# A nanobody against an EF-hand domain-containing protein

The target is an EF-hand domain-containing protein from aphid secondary symbionts, possibly a single domain of it: MIVIIYHLNAKNNINKLKGHNLSYNENTRQVIIDGCFVLTSFRQESLNCSLFQYLNKNRDRKLSYDELNDAVFKGRHVELNKVVDAMGFRGDLKRILFSFDTNSITFHPEKLNQVNNLIRLN

The starting binder is a nanobody, numbered sequentially along its chain rather than by an antibody scheme: QVQLVESGGGLVQPGGSLRLSCAASGFPFSSYEMSWVRQAPGEGFEWVSSISGNGETYDGDSAKGRFTTSRDDAKNTLYLQMSNLQPEDTGVYYCATTIGGARGRYLFSWGQGTQVTVSS

Here is the predicted structure of the unmutated complex.
Amino acid sequence: MIVIIYHLNAKNNINKLKGHNLSYNENTRQVIIDGCFVLTSFRQESLNCSLFQYLNKNRDRKLSYDELNDAVFKGRHVELNKVVDAMGFRGDLKRILFSFDTNSITFHPEKLNQVNNLIRLN
Amino acid sequence: QVQLVESGGGLVQPGGSLRLSCAASGFPFSSYEMSWVRQAPGEGFEWVSSISGNGETYDGDSAKGRFTTSRDDAKNTLYLQMSNLQPEDTGVYYCATTIGGARGRYLFSWGQGTQVTVSS
């Protein structure tokens, strides 16, 4: 890994030296990484959109299913682990951005700033 | 912890074929998009191909028509079948976890790579 990182970063050192961030454009309903990579877009007034907005307003706080049900799900059955995939947070991003407890979820997008081996390919 | 181990590289003459394998562990392989990327000496990563969790494949310009990417989720293994290899295909080939978007890909984890050398 270290040898690969040095070899890669000789050509792509801009990506190693800057932190990675996640932003949300409320007008387009897009989740964007590093200002230019559109990870996902939500349909207007969808469950996924409402859920993300609630998570984003409540960053770094453990949210119980009951709280999310009262605020977002309104009695609909939602599997927290699966709904995150459906929102477009998949693979390694799911593991970086979300933590799951028994029947709860935490959204911590600041941890993306701590990933040093993330490389953008065009 | 994500672990990826590439194998199957070697020395081959122009026009030849190789099959690369990648053993994966430490993550739910069947739900991850997986990619092959390569790196020639002194160059950056070049995306070769990707395959989604449901088996859809996506090829970079260098791979179209010559390389086939597949996965065996029961064996947690990613494959790259390469044919009609040319000297410009020489490099270290890496198995990677990726997330693709409409334009571009983020590369998260990769193995130590396997060397492919195409030479007379």
């Amino acid at each position: 890994m270290i040898v690969i990182i040095y070899h890669l970063n000789a050509k792509n050192n801009i990506n190693k030296l800057k932190g990675h961030n996640l932003s949300y454009n409320e007008n387009t309903r897009q989740v964007i990484i590093d200002g230019c990579f559109v990870l996902t877009s939500f349909r207007q007034e969808s469950l996924n959109c409402s859920l993300f907005q609630y998570l984003n307003k409540n960053r770094d706080r453990k949210l119980s299913y009951d709280e999310l049900n009262d605020a977002v799900f309104k009695g609909r059955h939602v599997e927290l682990n699966k709904v995150v995939d459906a929102m477009g947070f998949r693979g390694d991003l799911k593991r970086i951005l979300f933590s799951f407890d028994t029947n709860s979820i935490t959204f911590h997008p600041e941890k993306l700033n701590q990933v040093n081996n993330l490389i953008r390919l065009n | 912890q994500v672990q990826l181990v590439e194998s199957g590289g070697g020395l081959v003459q122009p026009g030849g074929s190789l099959r690369l394998s990648c053993a994966a562990s430490g993550f739910p392989f069947s739900s991850y998009e997986m990619s092959w990327v390569r790196q020639a000496p002194g160059e950056g990563f070049e995306w070769v191909s990707s395959i989604s969790g449901n088996g859809e494949t996506y090829d970079g310009d260098s791979a179209k028509g010559r390389f086939t990417t597949s996965r065996d989720d029961a064996k947690n293994t990613l494959y790259l079948q390469m044919s009609n290899l040319q000297p410009e295909d020489t490099g270290v080939y890496y198995c990677a976890t990726t997330i693709g978007g409409a334009r571009g890909r983020y590369l998260f984890s990769w193995g130590q790579g396997t060397q492919v050398t195409v030479s007379s």

The site combines a target helix bearing Asp92, Leu93 and Ile96 with strands bearing Phe37 and Ile119 to Leu121. The binder's CDR3 spans both, CDR1 lies by the helix, and framework residues Phe45 and Trp110 rest on target Ile119.

All structures and outcomes here are computed, not measured, and real binding may differ. Each trial makes replacements in the baseline, the best design so far.

## The helix and the neighboring strands

What happens with E33A and Y106F? Binder Glu33 has no stable target contact, while Tyr106 packs against target Ile33, Phe37 and Leu118 to Arg120 and hydrogen-bonds to Asp34. Predicted affinity falls sharply, and no reliable pose emerges. Phenylalanine cannot make the Asp34 bond, but either replacement could be responsible.

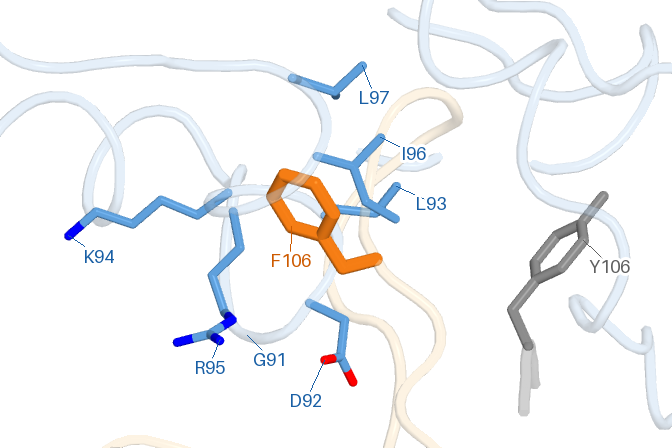
Y106F overlaid on the earlier pose, with target Asp92, Leu93, Arg95 and Ile96; old side chains are gray, new ones orange and target residues blue. The close-ups each come from a single predicted structure, whose polar contacts are dashed; some don't hold up in repeat predictions, and the text doesn't count them.

How do G26I and S109G fare? Binder Gly26 grazes target Arg95, and Ser109 grazes target Asp92. The pair is computed to be unfavorable, and the binder's placement becomes uncertain. Such faint contacts explain little, though exchanging glycines may alter loop flexibility.

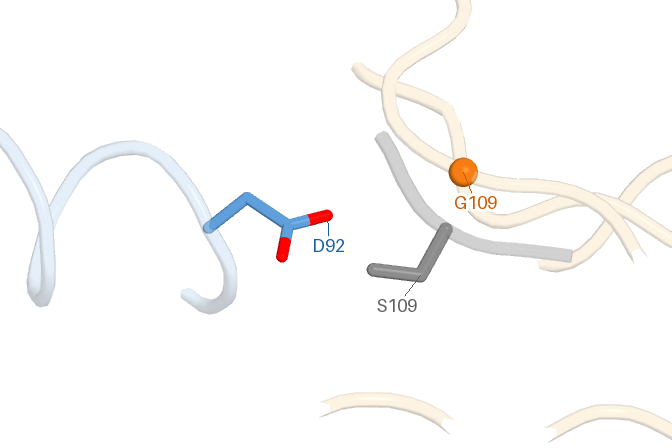
S109G beside target Asp92.

What do F27Y, Y32H and I99L do together? In the binder, Phe27 brushes target Arg95, Tyr32 rests on target Gly91 and Asp92, and Ile99 meets target Arg90 and Leu93. The combination is predicted to weaken binding greatly. With no dependable pose, the cause is unclear, although each replacement looks conservative.

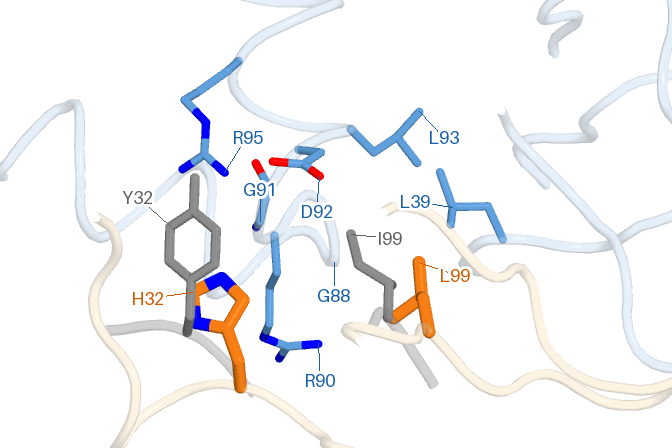
I99L and Y32H near target Arg90, Gly91, Asp92 and Leu93.

What about Y58T, I99Q and Y106L? Binder Tyr58, in CDR2, makes no lasting contact; Ile99 lies against target Arg90 and Leu93; and Tyr106 covers the patch around target Phe37 and Leu118, bonding to Asp34. Predicted affinity rises, and this design becomes the baseline.

The pose shifts. Binder Gln99 packs against target Leu39 and Leu93 and hydrogen-bonds to the backbone of Gly88 and Arg90. Binder Leu106 keeps target Phe37, Leu118 and Arg120 but gives up the Asp34 bond, and Thr58 stays out of contact. Elsewhere, binder Tyr32 gains a hydrogen bond to target Asp92, and Ala102 packs and pairs backbones with target Val38. The backbones of binder Gly100, Arg103 and Phe108 lose their bonds to target Arg90, Arg120 and Asn117, respectively. A polar side chain at 99 may suit the exposed target backbone, and a compact leucine may let CDR3 resettle, but neither is tested alone.

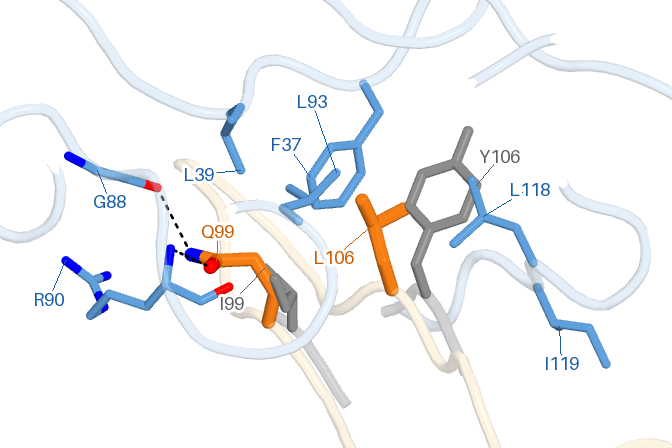
Y106L and I99Q among target Phe37, Leu39, Gly88, Arg90, Leu93 and Leu118.

## The CDR3 turn and strand, with CDR1

How does the baseline respond to G101A, G104E and L106F? Binder Gly101 skims target Phe37 to Leu39, Gly104 skims target Phe37, Leu121 and Asn122, and Leu106 packs against target Phe37, Leu118 and Arg120. The calculation strongly disfavors the set and settles on no trustworthy pose. The turn may need its glycines, or the larger ring may crowd position 106.

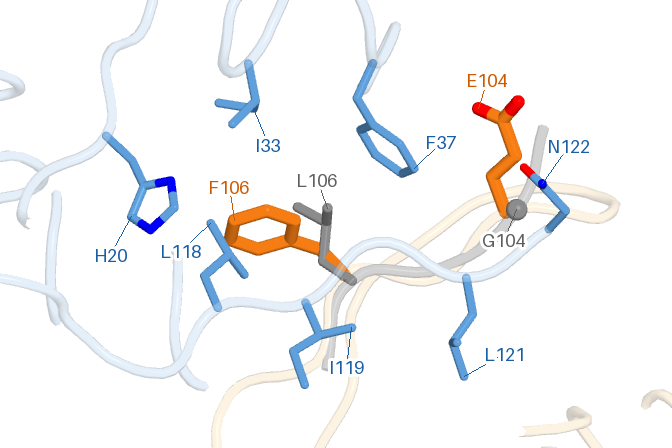
L106F and G104E overlaid on the earlier pose, with target Phe37, Leu118, Leu121 and Asn122.

What follows from Y32D and L107N? Binder Tyr32 packs on target Gly91, Asp92 and Arg95, hydrogen-bonding to the latter two. Binder Leu107 pairs backbones with target Ile119 and touches Leu121. These replacements are expected to reduce affinity markedly, and the pose is unresolved. Aspartate may be repelled by target Asp92, while asparagine is a poor partner for a nonpolar leucine.

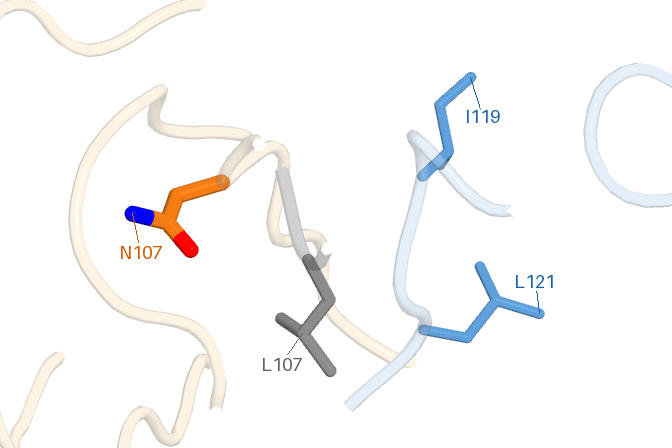
L107N beside target Ile119 and Leu121.

Where do G26N and G104Q lead? Binder Gly26 only just reaches target Arg95, and Gly104 lightly touches target Phe37, Leu121 and Asn122. Predicted affinity falls steeply. Binder Asn26 still grazes Arg95, while Gln104 packs on Phe37 and hydrogen-bonds to Asn122. Binder Phe108 regains its bond to target Asn117, but Ala102 no longer packs against target Val38. Added contacts need not help: losing a glycine may strain either loop.

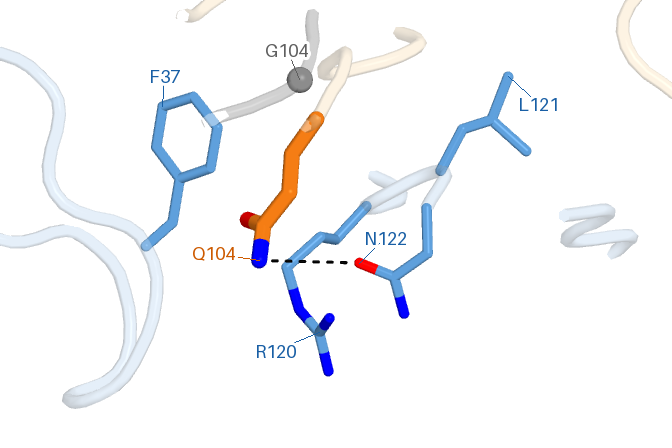
G104Q near target Phe37, Arg120, Leu121 and Asn122.

What is the effect of Y32H, G100K and R105M? Binder Tyr32 packs and bonds at target Asp92 and Arg95, Gly100 brushes target Phe37 and Leu39, and Arg105 pairs backbones with target Leu121. The trio is computed to be highly unfavorable, with no credible placement. Histidine may cover the helix less well, or lysine may not fit where glycine sits.

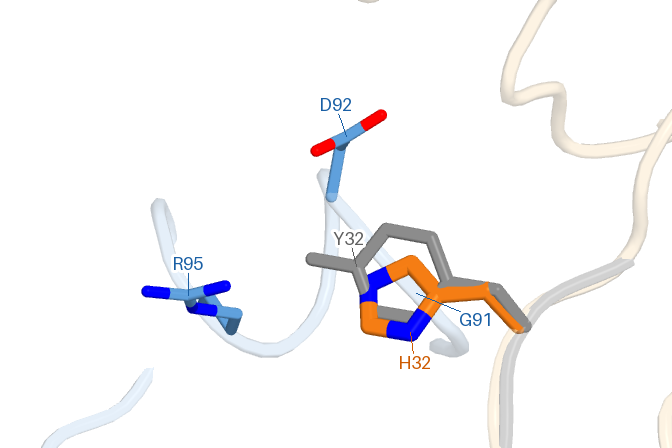
Y32H overlaid on the earlier pose, with target Gly91, Asp92 and Arg95.

How do G104F, L106Y and L107D perform? Binder Gly104 grazes the target near Asn122, Leu106 contacts target Phe37, Leu118 and Arg120, and Leu107 lies along target Ile119 and Leu121. They are predicted to weaken binding severely, leaving the pose undetermined. Tyr106 is accommodated in the starting design, so bulk in the turn or charge beside nonpolar target residues may matter more.

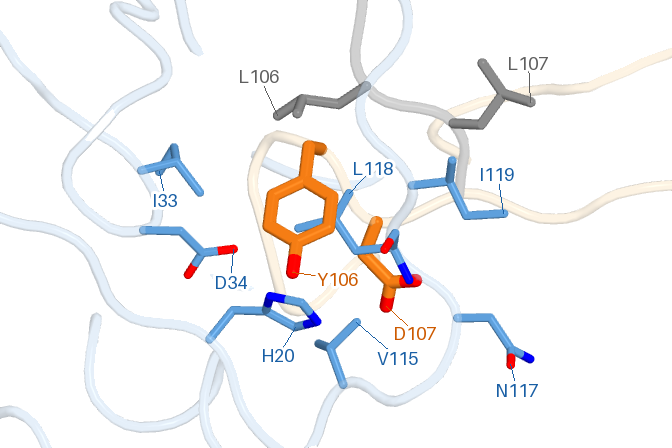
L106Y and L107D overlaid on the earlier pose, with target Ile33, Asp34, Leu118 and Ile119.

What comes of F27I and L107Q? Binder Phe27 scarcely meets target Arg95, whereas Leu107 bonds to the backbone of target Ile119 and packs against Leu121. The pair is heavily disfavored by the calculation, and no convincing pose results. Every polar replacement at 107 appears in a losing design, suggesting a need for nonpolar packing, though none is isolated.

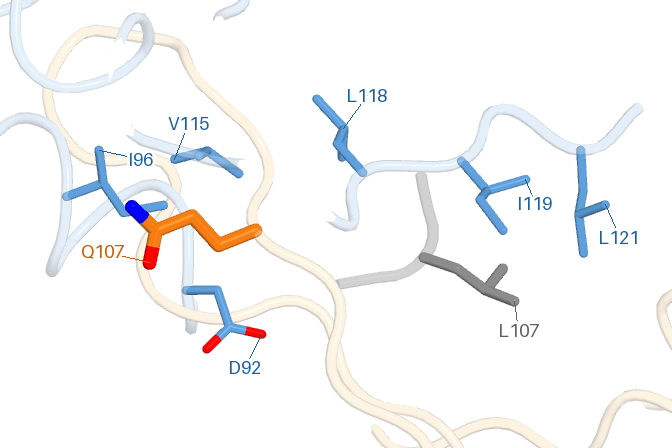
L107Q overlaid on the earlier pose, with target Leu118, Ile119 and Leu121.

## The helix face and its CDR3 neighbors

What do G26P, R105F and F108I bring? Binder Gly26 brushes target Arg95, Arg105 pairs with the backbone of target Leu121, and Phe108 nestles among target Asp92, Leu93, Ile96 and Leu118. Predicted affinity falls a long way, and the binder cannot be placed reliably. Isoleucine may underfill the space the ring occupies, and proline may distort CDR1.

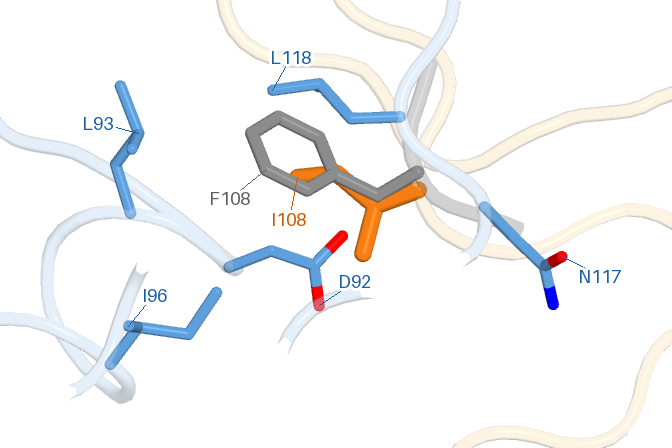
F108I overlaid on the earlier pose, with target Asp92, Leu93, Ile96 and Leu118.

How about Y32F and Q99T? Binder Tyr32 packs on target Gly91, Asp92 and Arg95, with hydrogen bonds to the last two. Binder Gln99 touches target Leu39 and Leu93 and bonds to the backbone of Gly88 and Arg90. The pair is expected to enhance affinity and is carried forward as the baseline.

Binder Phe32 keeps the packing without the hydrogen bonds, suggesting that the ring matters more than the hydroxyl. Binder Thr99 retains the Arg90 bond and Leu93 contact, and Gly100 recovers its own bond to target Arg90. The shorter side chain may let the loop settle closer, although the two replacements cannot be separated.

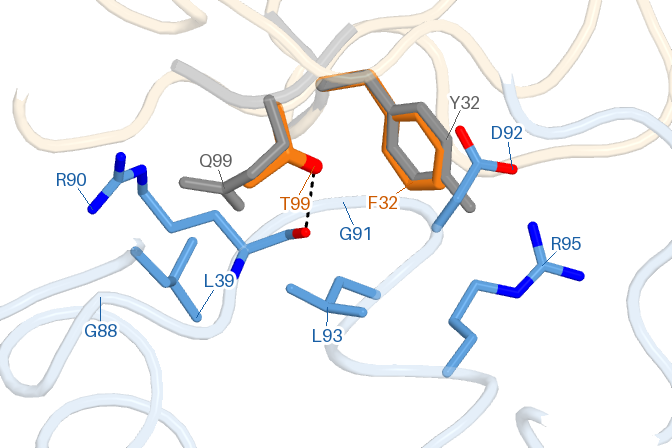
Q99T and Y32F near target Arg90, Gly91, Asp92, Leu93 and Arg95.

What happens with P28W and F108S? Binder Pro28 skims target Arg95, and Phe108 sits against target Asp92, Leu93, Ile96 and Leu118. The calculation rates this as very unfavorable and yields no firm pose. Serine probably leaves a largely nonpolar hollow empty, though the bulky tryptophan could also interfere.

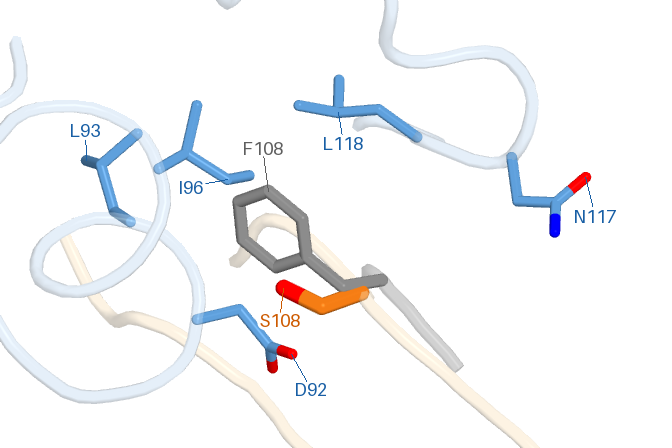
F108S overlaid on the earlier pose, with target Asp92, Leu93, Ile96 and Leu118.

How do L106A and F108L compare with the baseline? Binder Leu106 and Phe108 share target Leu118, with the former also reaching Phe37 and Arg120, and the latter the helix. They are predicted to weaken binding substantially, and the pose is in doubt. Shrinking both side chains likely removes too much nonpolar packing.

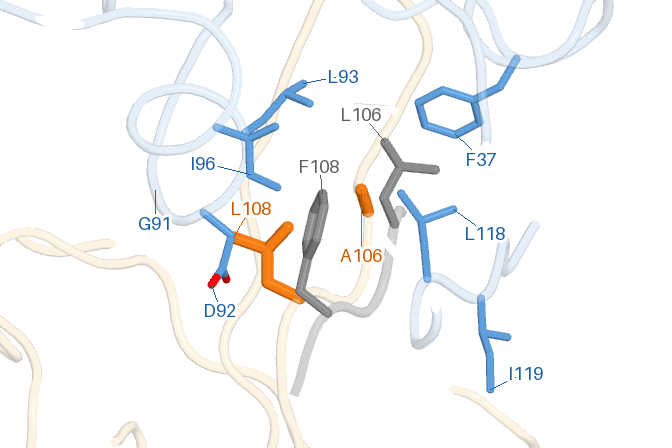
F108L and L106A overlaid on the earlier pose, with target Phe37, Leu93, Ile96 and Leu118.

What results from G101I and A102G? Binder Gly101 grazes target Phe37 to Leu39, and Ala102 packs and pairs backbones with target Val38. Expected affinity drops sharply, with no reliable arrangement of the chains. Isoleucine may crowd the turn, while glycine removes the methyl group and may loosen the pairing.

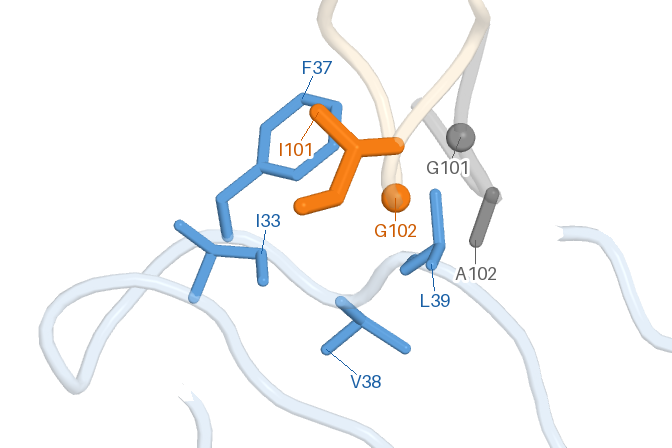
G101I and A102G overlaid on the earlier pose, with target Phe37, Val38 and Leu39.

## What the target wants from a binder

The best design carries Y32F, Y58T, I99T and Y106L, and has a confidently modelled interface and far higher predicted affinity than the start: QVQLVESGGGLVQPGGSLRLSCAASGFPFSSFEMSWVRQAPGEGFEWVSSISGNGETTDGDSAKGRFTTSRDDAKNTLYLQMSNLQPEDTGVYYCATTTGGARGRLLFSWGQGTQVTVSS

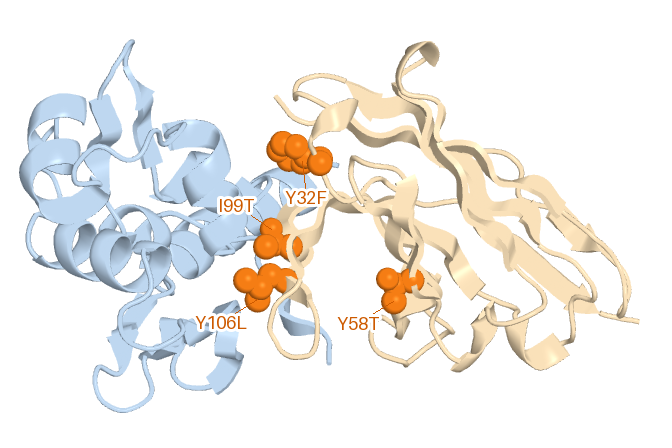
The final complex, with the target pale blue, the binder pale orange and side chains that differ from the start as orange spheres.

At the target helix, the predictions favor phenylalanine at binder positions 32 and 108, with Thr97 hydrogen-bonding to target Asp92. At binder position 99, they favor a small polar side chain that bonds to the backbone of target Arg90 while touching Leu93.

Along the strands, they favor backbone pairing of binder Ala102, Arg105 and Leu107 with target Val38, Leu121 and Ile119, respectively. Leucines at binder positions 106 and 107 supply nonpolar packing, supported by Phe45 and Trp110, which are never varied.

The predictions argue against replacing binder glycines 26, 100, 101 and 104, shrinking Phe108, making position 107 polar, or putting histidine or aspartate at 32. Because every trial combines replacements, these preferences remain inferences.